The target, a glutamate synthase alpha subunit domain protein from Methylocella silvestris: MTTEAPAKIFDLASSSVRELNQLLHRVREGGNLPRWRVLNPRGVHAIAAGVDADVTIEIDGDVGYYCAGMNKQATVIVNGNAGLGLGENMMSGLIYVKGDVSQAAGATAHGGAIVIEGNASGRCGISMKGVDILVKGSIGPMSAFMAQAGTLTVFGDAGEALGDSIYEAKLYVRGSVQSLGADCIEKPMEDVHRAELYERLKRAGAAGEVDISDFRRYGSARALYHFHVDNAGAY

The starting design, a 71-residue minibinder: MNLDNFTAEELDQAVIKLIAFGGIDPDPEDLEEFHMFGFDDEEAKELFREFLEKYGLENMTDEDLKEILSM

In silico complex, binder last:
Amino acid sequence: MTTEAPAKIFDLASSSVRELNQLLHRVREGGNLPRWRVLNPRGVHAIAAGVDADVTIEIDGDVGYYCAGMNKQATVIVNGNAGLGLGENMMSGLIYVKGDVSQAAGATAHGGAIVIEGNASGRCGISMKGVDILVKGSIGPMSAFMAQAGTLTVFGDAGEALGDSIYEAKLYVRGSVQSLGADCIEKPMEDVHRAELYERLKRAGAAGEVDISDFRRYGSARALYHFHVDNAGAY
Amino acid sequence: MNLDNFTAEELDQAVIKLIAFGGIDPDPEDLEEFHMFGFDDEEAKELFREFLEKYGLENMTDEDLKEILSM
């Protein structure tokens, strides 16, 4: 994930997150796109919001709320913990967090991938709309509440009310599940699901870390075929 | 301000952009309360108006909001 090539360095001890985000929004595809190294985040909110360029941004420390929110294309690496709403409303791209994240990681995200090496708290993947979230630790209560699409993969345990009001999202949990939410049930692990889980593990660099046979799948009790064209635009 | 033309998702995006570009440093409990995406657009509008009032942005116009969302 990291490289030895020189990175463009931005120090939040001496400049604002607004200045950093303005610089990141001026990056254009088709040029030489440096890696960015962000120093001294110290819990600052909204680092790397809405970046629409295929750059790598490595953040050295703990970040606050909404880090990489609305991300469109960037790879964001947090060498620390993240606050509420990591990657909220992400459209695409990749987010890696080396530590723990607070509530609502990946909330409403439409696509891309989020990999959390530590624990996530409650409401992980709340209202997700197509993102793939992988948590190597455990997740807290009400995770995947109202999740519409995408995947949530958890190596550890899940708290209460997993998948409450879930629709087409798929949940893969290796550990125990304290309880399932309304309309969320355990579902058979078929070959198509094992293949999907393997691809999620591979993308996270974790294919050799766990045994796919240890996972159970959870999802909606409702039939998926009853959506039709009018609902396709409501997402 | 008339929020009838904005969805809950757009209002959430606006909050994130106001923090990212607007120099707003919200209290953590305000951010937690605004994180109620299981609710309809009318609830989001109410929370958004409260957010704007608390942070001195009550004079923002529909055009300002559209500009923020386009950033």
């Amino acid at each position: 994930m990291t490289t030895e090539a020189p990175a463009k360095i931005f120090d939040l001890a001496s400049s604002s997150v607004r200045e950093l985000n303005q610089l990141l929004h001026r990056v254009r595809e088709g040029g030489n796109l440096p890696r960015w190294r962000v120093l001294n985040p110290r819990g600052v909110h909204a680092i790397a919001a809405g970046v629409d360029a295929d750059v790598t941004i490595e953040i050295d420390g703990d970040v606050g709320y909404y880090c990489a929110g609305m991300n469109k294309q960037a790879t964001v690496i947090v060498n620390g913990n993240a606050g509420l709403g990591l990657g909220e409303n992400m459209m695409s791209g990749l987010i890696y967090v080396k530590g723990d994240v607070s509530q609502a990681a990946g909330a409403t995200a439409h696509g891309g991938a989020i990999v959390i090496e530590g624990n996530a708290s409650g409401r992980c993947g709340i209202s997700m709309k197509g993102v793939d979230i992988l948590v190597k630790g455990s997740i807290g209560p009400m995770s995947a509440f109202m999740a519409q699409a995408g995947t949530l993969t958890v190596f550890g345990d899940a708290g209460e009310a997993l998948g409450d009001s879930i629709y087409e999202a798929k949940l893969y949990v290796r550990g125990s599940v304290q309880s399932l939410g309304a309309d969320c049930i355990e579902k058979p692990m078929e070959d198509v699901h094992r293949a999907e889980l393997y691809e999620r593990l591979k993308r996270a660099g974790a294919a050799g870390e766990v045994d796919i046979s240890d996972f159970r799948r959870y999802g909606s009790a409702r039939a998926l075929y009853h959506f039709h064209v009018d609902n396709a635009g409501a997402y | 301000m008339n929020l009838d033309n904005f969805t809950a998702e757009e209002l959430d995006q606006a909050v994130i952009k106001l923090i990212a570009f607007g120099g707003i440093d919200p209290d953590p409990e305000d951010l937690e309360e605004f994180h109620m995406f299981g609710f309809d657009d009318e609830e989001a509008k109410e929370l958004f108006r409260e957010f704007l009032e608390k942070y001195g942005l009550e004079n923002m116009t529909d055009e300002d909001l559209k500009e923020i969302l386009s950033m």

The site included a helical stretch of the target from V17 to H25 and a spread of loops bearing Y65, Y66, M70, L84, E88, N89 and K129, among others. The binder met it with helices 1 and 2 and nearby loops. All structures and binding effects described here were computed, not measured. Each mutant was built on the running best, and mutations always refer to the binder.

## Mutant 1: D12R

D12, in helix 1, lay close to the target's E88, which shares its negative charge. Against the target, the D12R variant was predicted to perform better than the starting design, and it became the running best.

R12 formed a salt bridge with E88, so the gain probably came from turning repulsion into attraction. The binder's H35 also picked up the target's A104, and its F39 reached the target's T108 and I126.

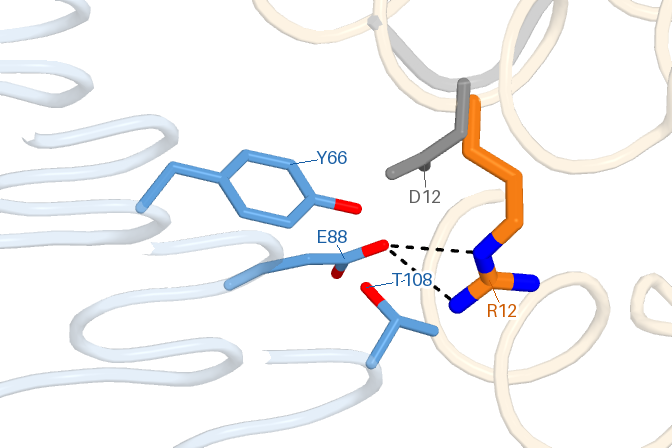
D12R with the target's Y66, E88 and T108; in close-ups, the old side chain is gray, the new one orange and target residues blue. Only one of the repeated predictions is pictured each time, with dashes for its possible hydrogen bonds; some don't hold up in repeat predictions, and the text doesn't count them.

## Mutant 2: G23A and F39E

Both positions were in loops. G23 had no lasting target contact, while F39 rested against the target's T108, I126, S127 and M146. As a variant of the running best, the pair was a far weaker predicted binder and was dropped.

A23 also stayed clear of the target. E39 hydrogen-bonded to S127 and formed a salt bridge with the target's K129, but left T108 and I126. Lost packing or a less accommodating backbone at position 23 could have been responsible.

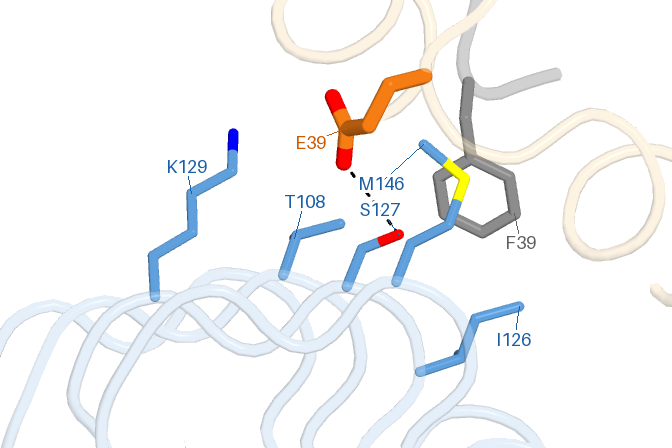
F39E with the target's T108, I126, S127, K129 and M146.

## Mutant 3: A20Q and F21T

In helix 1, A20 made a backbone hydrogen bond to the target's N21, and F21 lay against the target's N21, Q22 and H25. For this pair, predicted binding was far lower, and neither mutation was kept.

The complex could not be modelled reliably, leaving no new contacts to interpret. Crowding by glutamine and loss of the aromatic ring were both plausible causes.

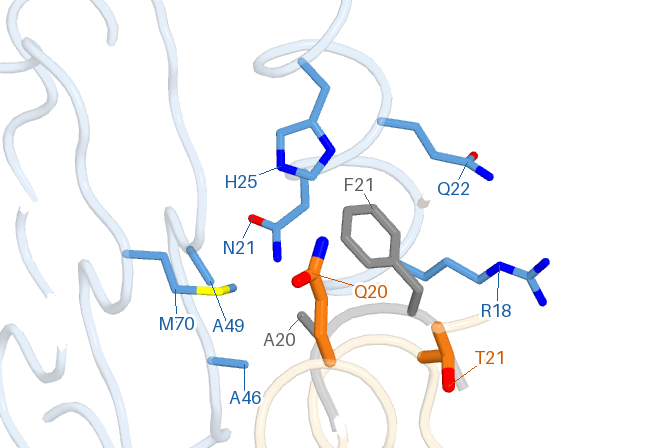
A20Q and F21T with the target's R18, N21, Q22, H25, A46, A49 and M70.

## Mutant 4: E9A

E9, in helix 1, hydrogen-bonded to the target's N89 and H110 and formed a salt bridge with its K129. The E9A variant was computed to perform worse than the running best, so E9 stayed.

Alanine made no persistent target contact. A methyl group has neither the reach nor the polarity to replace a carboxylate, which likely explained the loss.

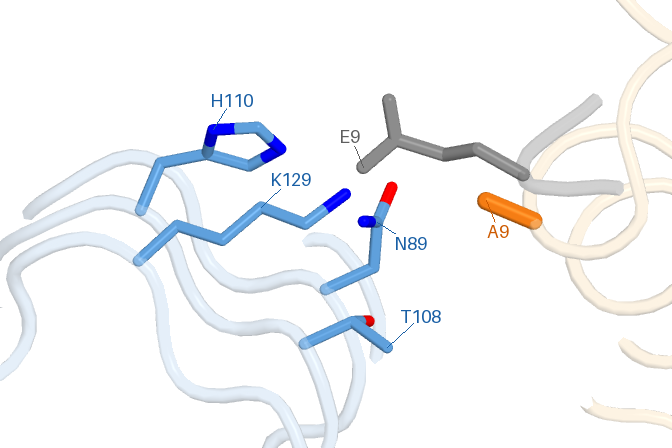
E9A with the target's N89, T108, H110 and K129.

## Mutant 5: E9H and H35Q

E9 again gave up its place beside the target's N89, H110 and K129. H35, in helix 2, touched the target's Y66, L84 and A104 and hydrogen-bonded to its E88. This mutant was a much weaker binder in the predictions and was set aside.

No trustworthy placement of the binder emerged. Removing a carboxylate and a well-packed ring together may have loosened both helices, but their shares could not be separated.

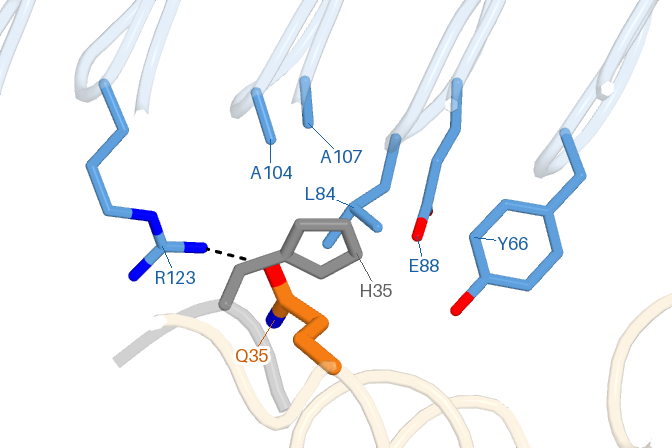
H35Q with the target's Y66, L84, E88, A104, A107 and R123.

## Mutant 6: K17L and F39D

K17, in helix 1, leaned on the target's M70, and F39 covered the target's T108, I126, S127 and M146. For K17L with F39D, modelled binding was higher, and both were carried forward.

L17 kept the M70 contact, a natural pairing of nonpolar side chains. D39 traded the ring's packing for a salt bridge with the target's K129. Since E39 had made that bridge in a poor mutant, the bridge was no guarantee of improvement, and neither mutation could be credited alone.

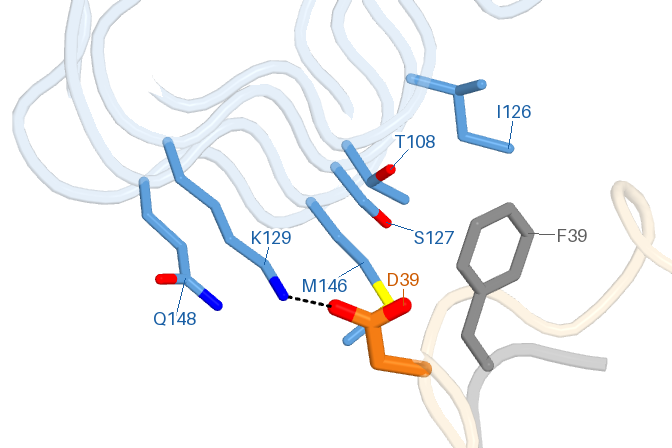
F39D with the target's T108, I126, S127, K129, M146 and Q148.

## Mutant 7: D27T and L31F

The loop residue D27 only grazed the target's Y65, whereas L31, in helix 2, nestled against the target's Y65, Y66 and L84. The variant was predicted to perform far worse than the running best and was discarded.

The binder shifted. T27 had no stable contact, F31 retained only Y66, and the binder's E9, Q13 and I19 each lost an interaction. The ring may have been too bulky, although D27T could have contributed.

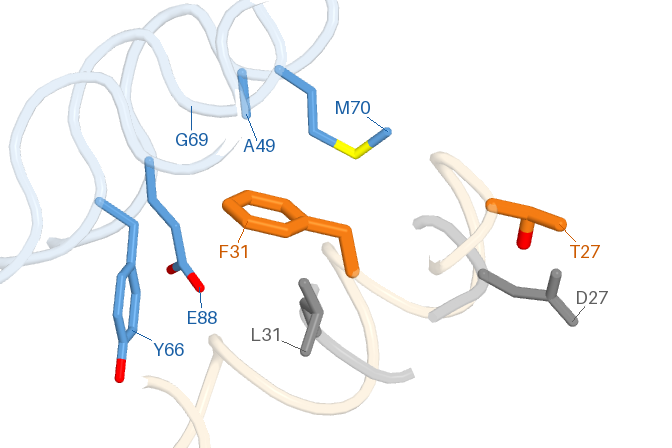
L31F and D27T, with the old binder laid onto the new pose, and the target's A49, Y66, G69, M70 and E88.

## Mutant 8: A20G and D27E

A20 bonded through its backbone to the target's N21, and D27 brushed the target's Y65. This mutant was expected to be about as effective a binder as the running best, which remained unchanged.

G20 preserved the hydrogen bond, and E27 was just as peripheral as D27. A backbone interaction needs no side chain, which probably made the methyl group dispensable.

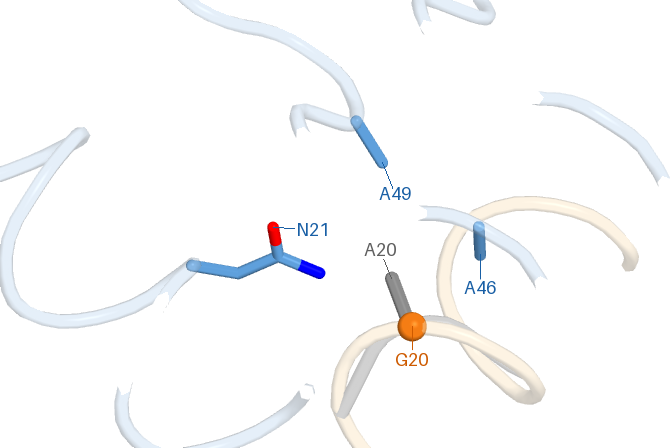
A20G with the target's N21, A46 and A49.

## Mutant 9: Q13N and H35A

Q13, in helix 1, touched the target's M70 and N89 and hydrogen-bonded to the latter. H35 contacted the target's Y66, E88 and A104, with a hydrogen bond to E88 and a backbone one to the target's R123. Predicted binding was far lower, and the pair was rejected.

N13 kept M70 and the hydrogen bond, but A35 merely skimmed the target's L84, A104, R123 and I126. The larger loss of contacts made H35A the likelier cause.

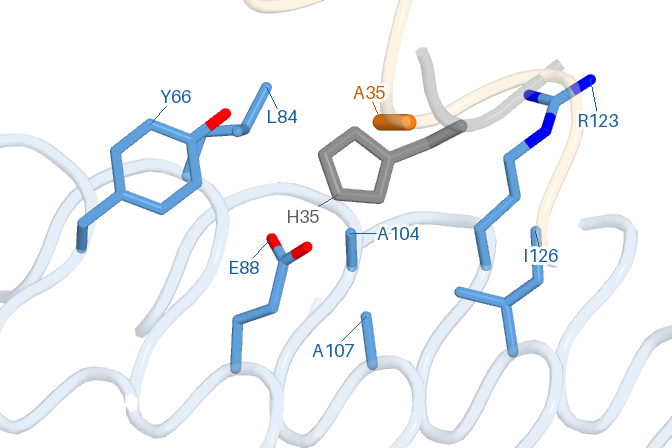
H35A with the target's Y66, L84, E88, A104, A107, R123 and I126.

## Mutant 10: F21N

F21 lay along the target's N21, Q22 and H25 and made a backbone hydrogen bond to its R18. The F21N variant performed worse than the running best in the predictions and was not retained.

Only the backbone bond survived. The binder's I19 also lost the target's A46, and its A20 lost the bond to the target's N21. The ring therefore seemed to steady its neighbours as well as cover the target helix.

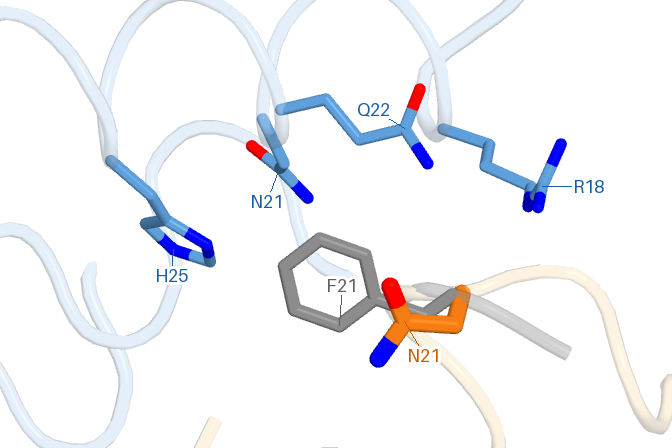
F21N with the target's R18, N21, Q22 and H25.

## Mutant 11: I19Y

I19, in helix 1, sat against the target's A46 and Y66. As a variant of the running best, I19Y was a far weaker computed binder, so isoleucine stayed.

Y19 still touched Y66 but exchanged A46 for the target's H45. The spot beside A46 apparently suited a compact aliphatic group better than a long aromatic one.

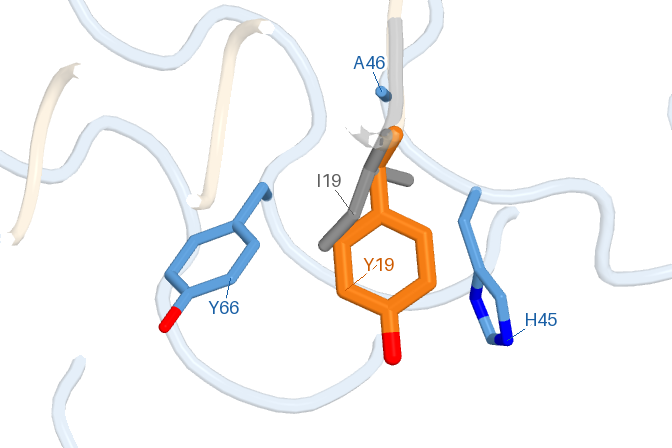
I19Y with the target's H45, A46 and Y66.

## Mutant 12: Q13N

Here Q13, the partner of the target's M70 and N89, was shortened on its own. For Q13N, predicted binding held roughly steady, and the running best kept Q13.

N13 packed less against N89 but retained the hydrogen bond and the M70 contact. Either amide seemed adequate, which pointed to H35A as the main problem in mutant 9.

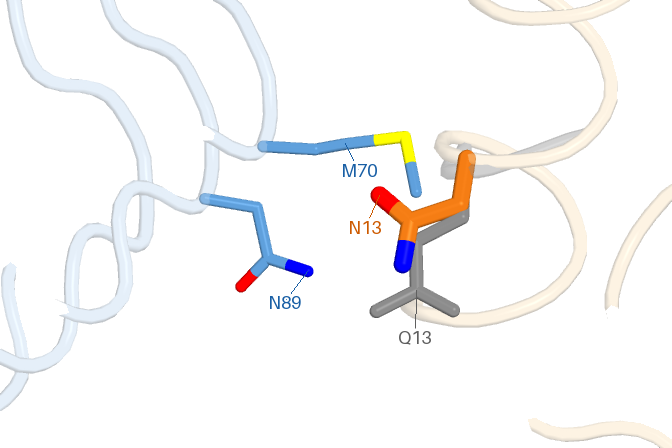
Q13N with the target's M70 and N89.

## Mutant 13: L31V and N59D

L31 contacted the target's Y65, Y66 and L84, while the loop residue N59 had no regular target partner. This variant was predicted to outperform the running best and replaced it.

V31 kept the same partners, and D59 remained uninvolved. The contacts did not explain the gain; a closer fit for valine and an indirect effect of the added charge were both possible.

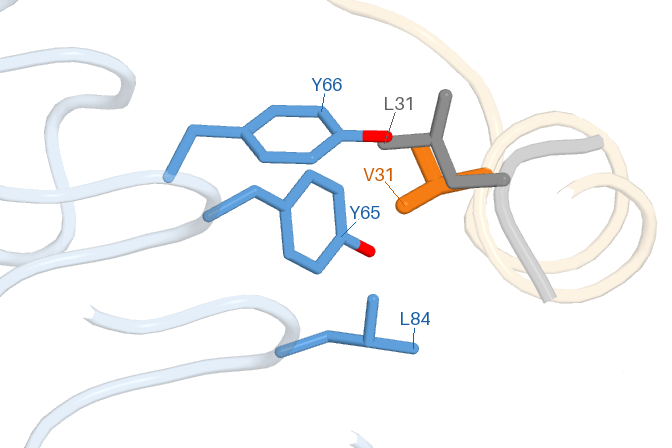
L31V with the target's Y65, Y66 and L84.

## Mutant 14: F21M and V31T

F21 covered the target's N21, Q22 and H25, and V31 met its Y65, Y66 and L84. The mutant was modelled as a far weaker binder and was abandoned.

M21 held only the backbone bond to the target's R18, and T31 lost L84. The binder's I19, A20 and D25 also lost contacts. Methionine lacks a flat face and threonine brings a hydroxyl into a nonpolar patch, so either could have hurt.

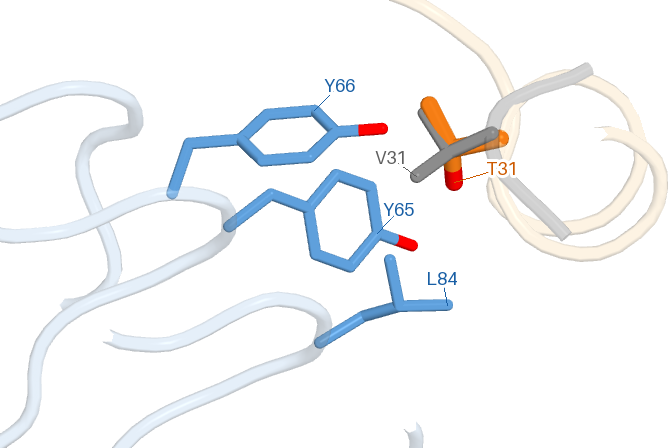
V31T with the target's Y65, Y66 and L84.

## Mutant 15: Q13E and M36Y

Q13 engaged the target's M70 and N89, and the loop residue M36 touched the target's R123. For this pair, computed binding was much lower, and neither was adopted.

E13 now lay on the target's L84 and Y36 on its V17 and R18, while the binder's E9 lost N89. Such different partners suggested a displaced binder, perhaps driven by an acid near the target's E88 or by tyrosine's bulk.

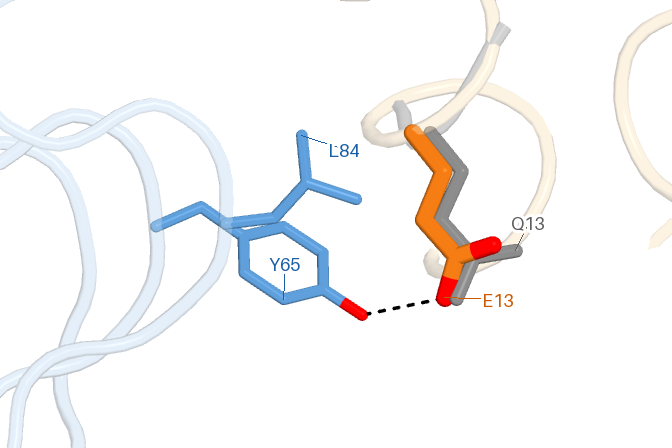
Q13E, with the old binder laid onto the new pose, and the target's Y65 and L84.

## Mutant 16: F21L and D39N

F21 packed along the target helix, and D39 formed a salt bridge with the target's K129. The variant was expected to perform far worse than the running best, which stood.

L21, like asparagine and methionine before it, kept only the backbone bond to the target's R18. N39 swapped the salt bridge for a hydrogen bond to the target's S127. Both losses may have mattered, and leucine's contacts suggested that hydrophobicity alone could not replace the ring.

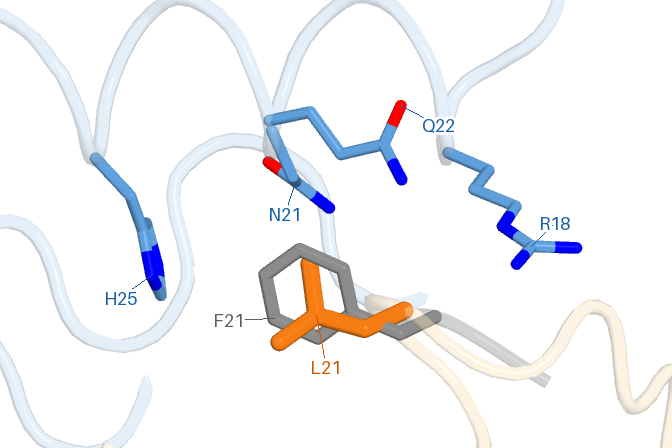
F21L with the target's R18, N21, Q22 and H25.

## Mutant 17: P28T and E32Y

In helix 2, P28 rested on the target's Y65 and E32 on its L84. This mutant was a far weaker predicted binder and went no further.

Its position on the target was too uncertain to assign contacts. Losing proline's rigid ring or forcing tyrosine against L84 might have unseated the helix.

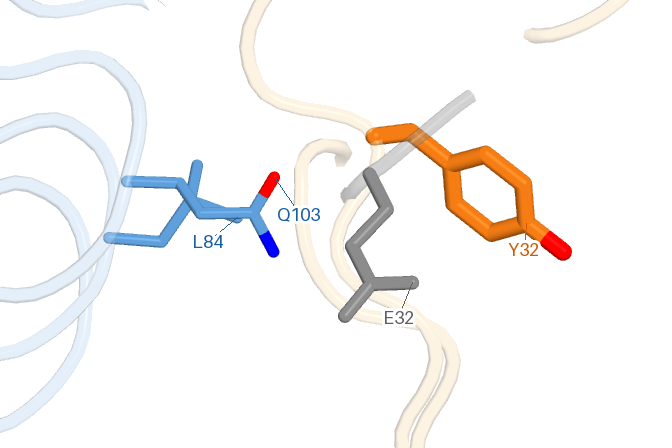
E32Y, with the variant laid onto the earlier design's pose, and the target's L84 and Q103.

## Mutant 18: A20V

A20 again supplied the backbone hydrogen bond to the target's N21. For A20V, predicted binding was far lower, so alanine stayed.

V20 pressed against the target's N21 and A46 without making that bond. The binder's I19 lost A46, and its F21 lost the target's N21 and Q22. With glycine tolerated and glutamine part of a poor mutant, limited space was the likely explanation.

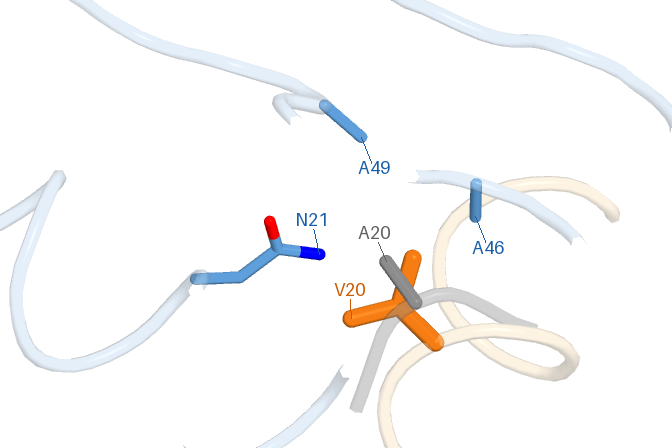
A20V with the target's N21, A46 and A49.

## The best design

Mutant 13 was the overall best, carrying D12R, K17L, L31V, F39D and N59D. It was predicted to bind far better than the starting design, with a confidently modelled interface.

Its sequence: MNLDNFTAEELRQAVILLIAFGGIDPDPEDVEEFHMFGDDDEEAKELFREFLEKYGLEDMTDEDLKEILSM

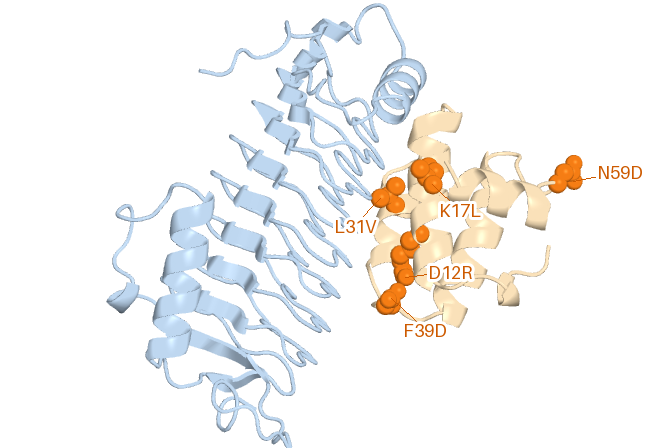
The whole final complex, with the target pale blue, the binder pale orange and side chains that differ from the start as orange spheres.

## What the target wants

On helix 1, the predictions favored glutamate at position 9 for the target's N89 and H110, and a neutral amide at 13 for its M70 and N89. Arginine beat aspartate at 12, near the target's E88, although that salt bridge was not a persistent contact in the final model. The binder's I16, L17 and I19 supplied aliphatic packing across the target's A46, Y66 and M70. Position 20 was best kept tiny, and phenylalanine was preferred at 21 against the target helix.

On helix 2, the predictions favored histidine at 35, which combined packing with a hydrogen bond to the target's E88. On evidence from paired mutations, they also favored a modest aliphatic residue at 31 for the target's Y65, Y66 and L84, retention of P28 and E32, and aspartate at loop position 39 facing the target's K129.

The clearest things to avoid, by these predictions, were an acid at 12, extra bulk at 19 or 20, and stripping away the side chains of E9, F21 or H35.